Researcher: A glutamate juts from a helix of Coprothermobacter ferrous iron transport protein A, with a nanobody's phenylalanine and isoleucine resting against it.

That protein is our target: MTGKTETCYSFTVQTLNVHLSDLREGTTAKVRSIVGPKWFRERILELGLLPGITVTVVKKTPLGGPVVVEFLTQRLALSRKEAHWIHVDVLS

The starting nanobody is: QLQLVESGGGLVQAGGSLRLSCTASGSTFTGGWFRQGPGKEREFVAYIIIRSGRRYYADSVKGRFTISRDNAKNTLYLQMNSLKSEDTAVYYCAAVILEDLSTAVWGKGTRVTVSS

Modelled complex:
């Protein structure tokens, strides 16, 4: 959205879609939406990672390996592709 | 298409109890409660996974709040006991519908005020 124009001024509405896979270790965000195949969406929701839930990236394995996230006092390993299907809003 | 109708908010003295209700007009995969206090961001309170019955709670409400569901009425409840002034907030029901699974639908919110 929003762009612009591209001038040198900036607006917060220029925030790009952020995927869970994009976050650095230690970053906390809120889940905005979950996409991908239905089996994935059902699995993630059943584990409790719903829109509105706070999630923290606790480890990113090098060379494109899994992303380990923490939410609701549990940890889950996601492939980078799976983490890419989870859209988030970063908390500041 | 999915609509969530909340009720049960109000004014209550500290130490008191209140029960919130949220009725959904369609099939849901999961549902829960979030709240937004004055000057704060919306935060998680509780939710229940419909298929498994597993319940999750924020640390700040564990032991005081109980989420439950009446499947026949498609209604979600939040029993709030031992209320504190810091529980004052607008409480939102949220649900993820079976047909989409991608985003949550939110209610309009019901205000809970806990007087000291």
């Amino acid at each position: 959205m929003t762009g612009k124009t591209e001038t040198c001024y900036s607006f917060t509405v220029q925030t790009l879609n952020v995927h869970l896979s994009d976050l650095r270790e230690g970053t906390t965000a809120k889940v905005r939406s979950i996409v991908g195949p239905k089996w994935f969406r059902e699995r993630i929701l059943e584990l409790g990672l719903l829109p509105g839930i706070t999630v923290t990236v606790v480890k990113k394995t090098p060379l494109g390996g899994p992303v380990v996230v923490e939410f609701l006092t549990q940890r889950l390993a996601l492939s980078r592709k799976e983490a890419h299907w989870i859209h988030v809003d970063v908390l500041s | 298409q999915l609509q969530l109708v909340e009720s049960g908010g109000g004014l209550v003295q500290a130490g008191g109890s209140l029960r919130l209700s949220c009725t959904a007009s369609g099939s849901t995969f999961t549902g829960g409660w979030f709240r937004q206090g004055p000057g704060k961001e919306r935060e998680f309170v509780a939710y229940i996974i419909i298929r498994s019955g597993r319940r999750y709670y924020a640390d700040s409400v564990k032991g005081r709040f109980t989420i439950s569901r009446d499947n026949a009425k498609n209604t979600l409840y939040l029993q709030m006991n031992s209320l504190k002034s810091e529980d004052t907030a607008v409480y939102y029901c949220a649900a993820v519908i079976l047909e989409d699974l991608s985003t949550a639908v939110w209610g309009k919110g019901t205000r809970v005020t806990v007087s000291s």

Modeller: That glutamate is target E46, counting sequentially along each chain rather than by an antibody scheme. Every structure and binding verdict here is computed from a model of the interface, and none is measured. Each mutant is compared with the parent, the best design so far.

Researcher: Binder S52, in CDR2, grazes target E46. What is your verdict on S52W?

Modeller: Unfavourable; predicted binding goes down. The mutant has no reliable pose, so I can only infer that tryptophan is too bulky here.

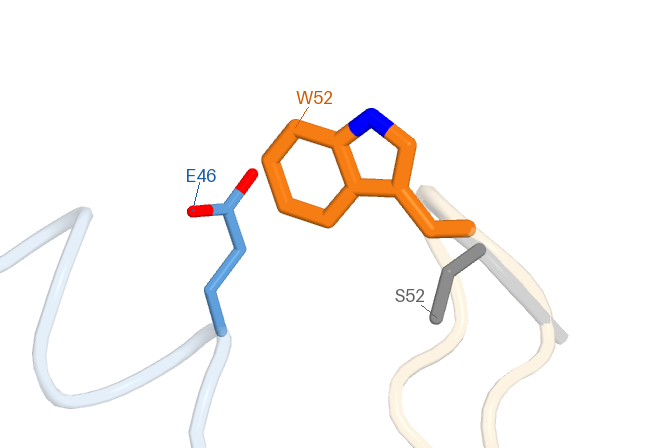
S52W is shown with the old side chain gray, the new one orange and target E46 blue. The close-ups each come from a single predicted structure, whose polar contacts are dashed; the text counts only contacts that most of the models share.

Researcher: Nearby, binder I49 lies against target E46. With I49K, does the binder hold on any differently?

Modeller: Yes, it is predicted to lose hold, and its placement becomes uncertain. Lysine could complement the glutamate's charge, but isoleucine's nonpolar packing may matter more.

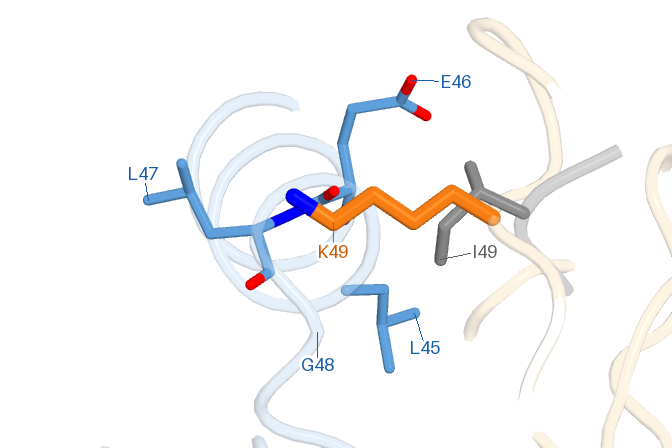
I49K is laid onto the earlier design's pose, beside target L45, E46, L47 and G48.

Researcher: Binder R51 brushes target E42 and E46. Is R51N a worse binder than the parent?

Modeller: No, predicted binding is about the same. Asparagine makes no lasting contact, suggesting those glancing touches add little in this parent. R51 stays.

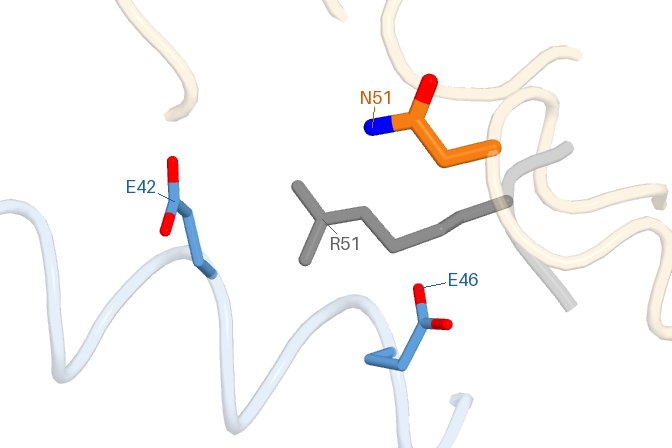
R51N is shown with target E42 and E46.

Researcher: Return to binder S52, at the edge of target E46, and assess whether S52G damages binding.

Modeller: It does; computed binding suffers, and no dependable pose emerges. Since both enlarging and removing the side chain hurt, serine may help shape the loop while taking little room.

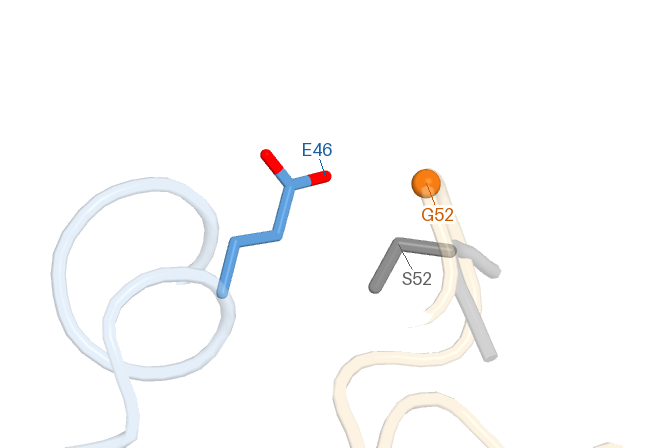
S52G is shown with target E46.

Researcher: Binder L98, in CDR3, has no consistent target contact. Does L98D help, hurt or do neither?

Modeller: It helps in the prediction and becomes the parent. Aspartate has no steady partner either, though binder Y56 now meets target G48. An acid may suit the basic K38 and R41 on the target, but the contacts don't establish that.

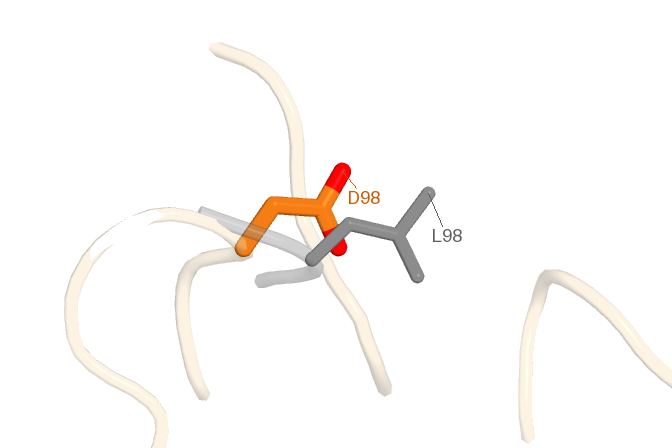
L98D is shown with no target residue close enough to draw.

Researcher: Binder G31, in CDR1, also lacks a regular contact. What verdict does G31M get?

Modeller: Favourable; modelled binding goes up, and the swap is kept. Methionine doesn't engage the target steadily, so the benefit may come from a less flexible loop.

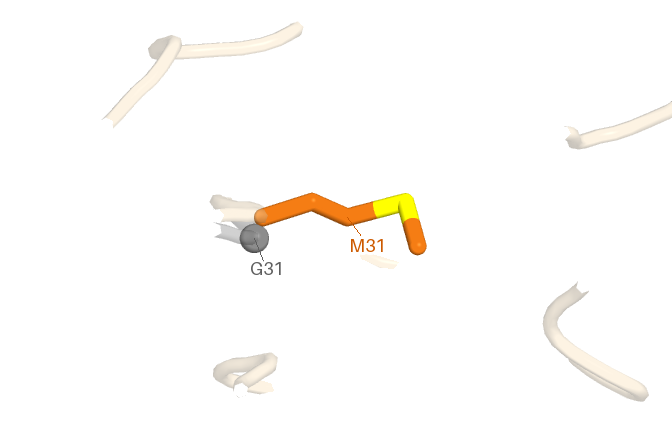
G31M is shown with no target residue within drawing range.

Researcher: In CDR3, binder T103 rests on target S33. Does T103S change the hold?

Modeller: Not really; the prediction is much as before. Serine only skims target R32, S33 and P51, so threonine's methyl seems dispensable. The parent keeps T103.

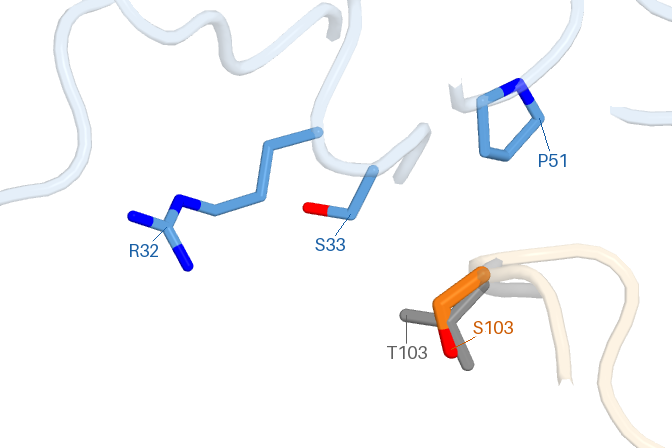
T103S is shown with target R32, S33 and P51.

Researcher: Binder R54, in CDR2, just reaches target E46. Is the binder worse after R54K?

Modeller: No, it is expected to bind about the same. Lysine preserves the charge and the light touch on E46, which probably explains the tie. R54 remains.

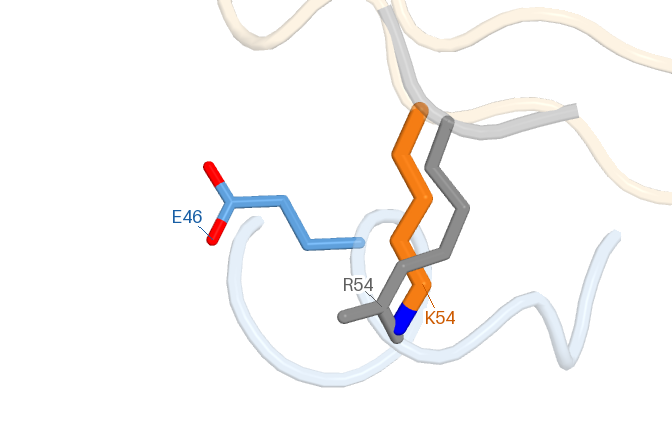
R54K is shown with target E46.

Researcher: Binder L101, in CDR3, nestles against target K38, R41, E42 and L45. Does L101Y damage binding?

Modeller: It does; predicted binding suffers badly. Tyrosine loses those helix contacts and merely grazes target I34. Its ring is probably too large for leucine's niche.

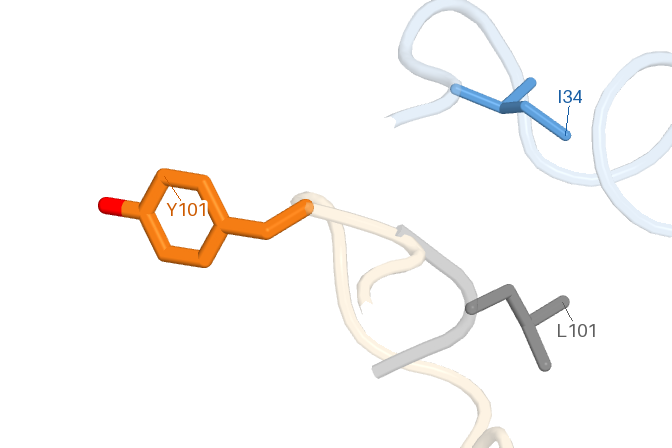
L101Y is shown near target I34, with the old binder laid onto the new pose.

Researcher: How do you rate L101V, replacing that same helix-facing leucine?

Modeller: Neutral, as modelled, so L101 stays. Valine sits against target V35 instead. Binder D98 gains a salt bridge to target R41, and binder Y47 gains contacts with target P51 and I53. These may offset contacts lost between binder F29, S102 and T103 and target E46, I34 and S33, respectively.

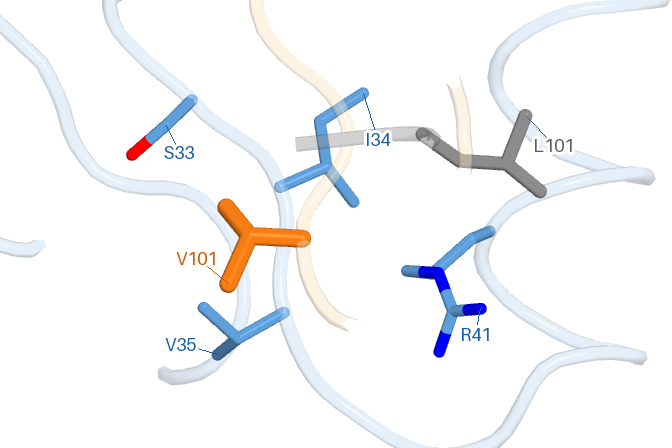
L101V is shown with target S33, I34, V35 and R41, with the old binder laid onto the new pose.

Researcher: Back at binder I49, which leans on target E46, what is the verdict on I49R?

Modeller: Strongly unfavourable; predicted binding falls a long way, with no trustworthy pose. As with lysine, a long, charged chain seems a poor substitute for compact nonpolar packing, even beside an acid.

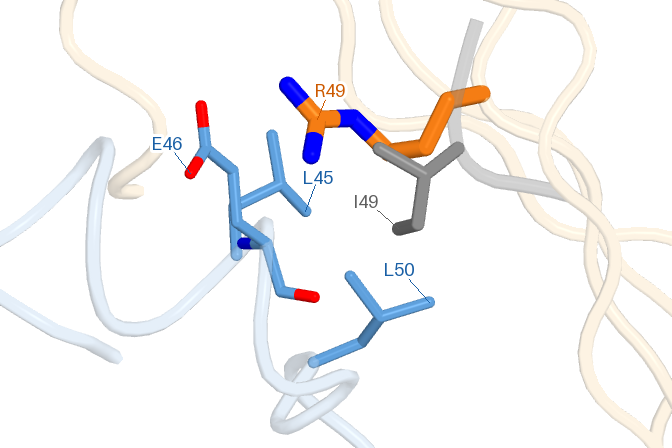
I49R is shown with target L45, E46 and L50.

Researcher: Binder I97, in CDR3, makes no sustained target contact. Does the I97S mutant hold on differently?

Modeller: Yes, it is predicted to hold on better, and it becomes the parent. Serine finds no steady partner, but binder R51 gains a salt bridge with target E46. The swap may subtly alter how the nanobody seats itself.

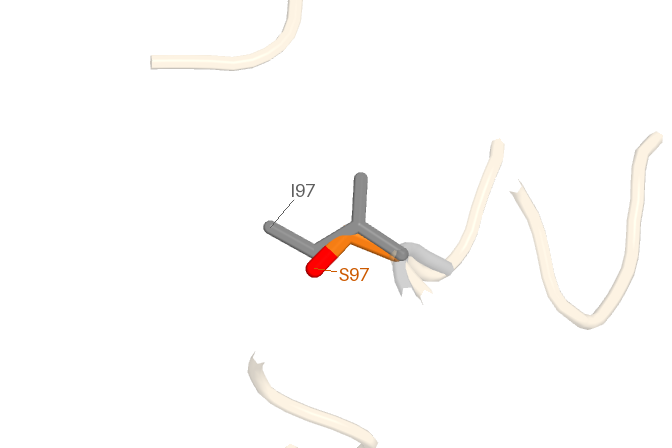
I97S is shown with no target residue near enough to draw.

Researcher: Late in CDR3, binder A104 sits against target P51. Is A104I worse than the parent?

Modeller: Yes, it binds worse in the model. Isoleucine still meets P51, and binder S52 gains a hydrogen bond to target E46, so the contacts don't explain the drop. Crowding is one possibility.

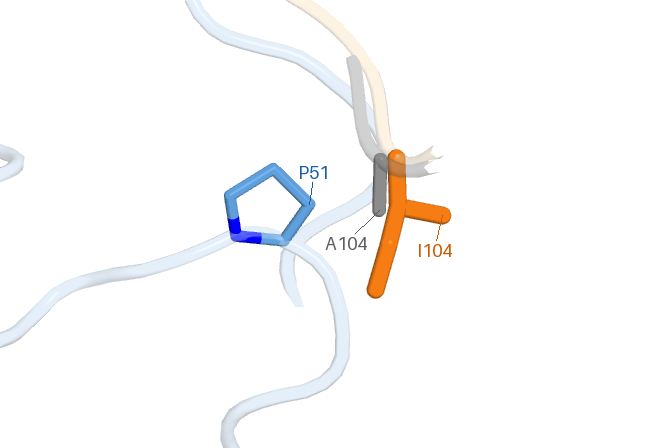
A104I is shown with target P51.

Researcher: Binder I50, in CDR2, has no persistent target contact. Assess whether I50V does any damage.

Modeller: It doesn't; computed binding is stable. Valine likewise has no steady contact, so one carbon fewer apparently matters little. The parent keeps I50.

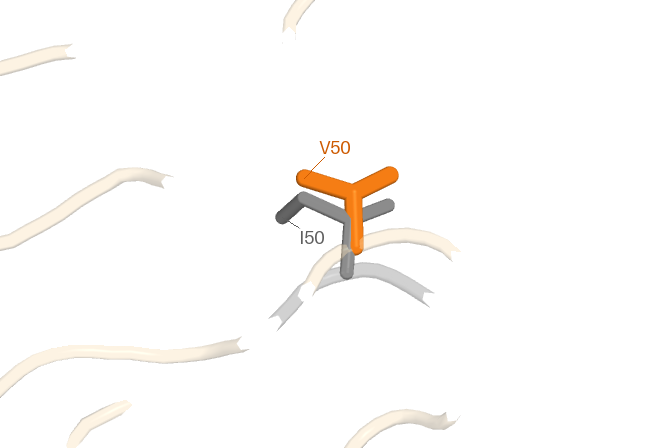
I50V is shown with no target residue in drawing range.

Researcher: Take binder A104 again, resting on target P51. Does A104P help, hurt or do neither?

Modeller: It hurts predicted binding, although the P51 contact survives. Proline may strain the backbone, or, like isoleucine, simply fit less neatly than alanine.

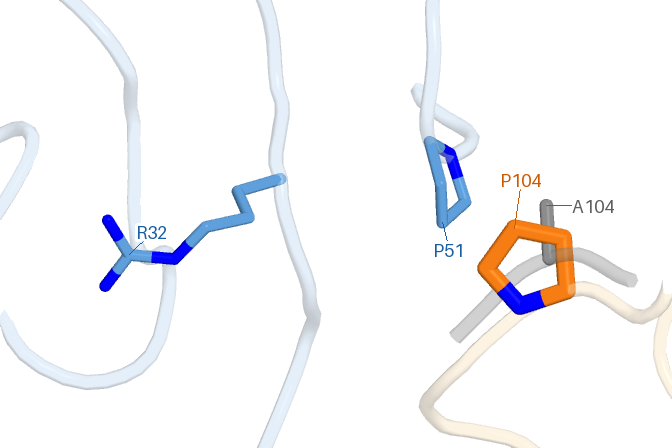
A104P is shown with target R32 and P51.

Researcher: Binder T30, in CDR1, lies against target L50. What verdict would you give T30V?

Modeller: Favourable; predicted binding rises, and the swap carries forward. Valine keeps the contact while trading a hydroxyl for a methyl, which probably suits leucine better. Binder R54 gains a hydrogen bond to the target's E46 backbone, and binder Y56 gains them to target T73 and the L72 backbone. Binder Y47 loses its bond to the backbone of target G48.

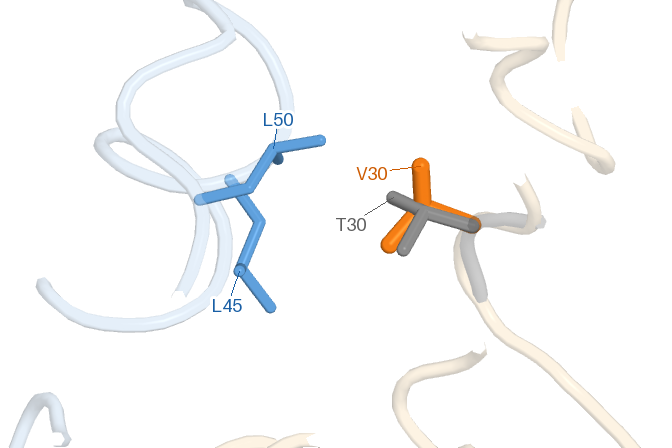
T30V is shown with target L45 and L50.

Researcher: Next door, binder F29 presses on target E42, L45 and E46. Does F29W alter the hold?

Modeller: Yes, the modelled hold is far weaker. Tryptophan keeps E42 and L45 but loses E46, and binder R51 and R54 lose their bonds to that glutamate too. Gains elsewhere, including a salt bridge from binder E41 to target K30, don't compensate. The larger ring plausibly disturbs the fit around E46.

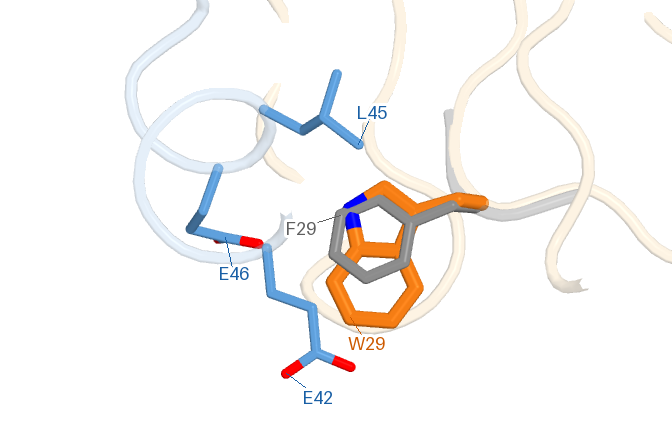
F29W is shown with target E42, L45 and E46.

Researcher: Which design comes out best overall?

Modeller: L98D+G31M+I97S+T30V, which is predicted to bind far better than the start and has a confidently modelled interface.

Its sequence is: QLQLVESGGGLVQAGGSLRLSCTASGSTFVMGWFRQGPGKEREFVAYIIIRSGRRYYADSVKGRFTISRDNAKNTLYLQMNSLKSEDTAVYYCAAVSDEDLSTAVWGKGTRVTVSS

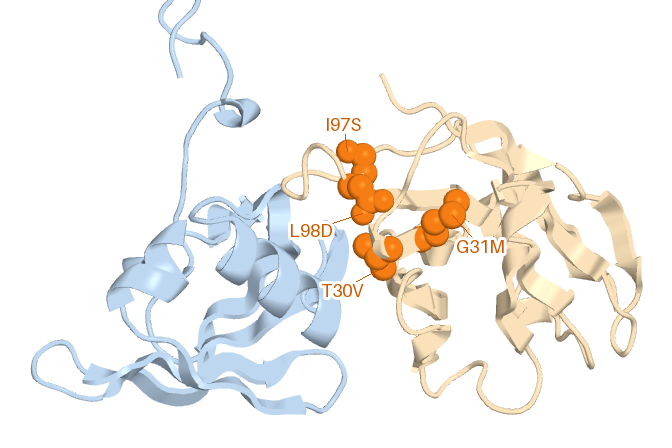
The final complex shows the target in pale blue, the binder in pale orange and the side chains that differ from the start as orange spheres.

Researcher: So what does this target want from a binder?

Modeller: The predictions favour well-sized nonpolar side chains against the target helix: phenylalanine at binder position 29, isoleucine at 49, and leucine at 101, where valine is tolerated with rearranged contacts. Beside the helix, they favour valine at 30 against target L50 and a small alanine at 104 against target P51.

Around that packing, binder R51 and R54 bond to target E46, and serine is preferred at 52. Binder F34, F44, Y47 and Y56 supply aromatic contacts, and S102 pairs with the backbone of target I34, though no swap tests these. Away from direct contact, the predictions favour binder M31, S97 and D98.

They argue against larger rings at 29 or 101, positive charge at 49, tryptophan or glycine at 52, and isoleucine or proline at 104.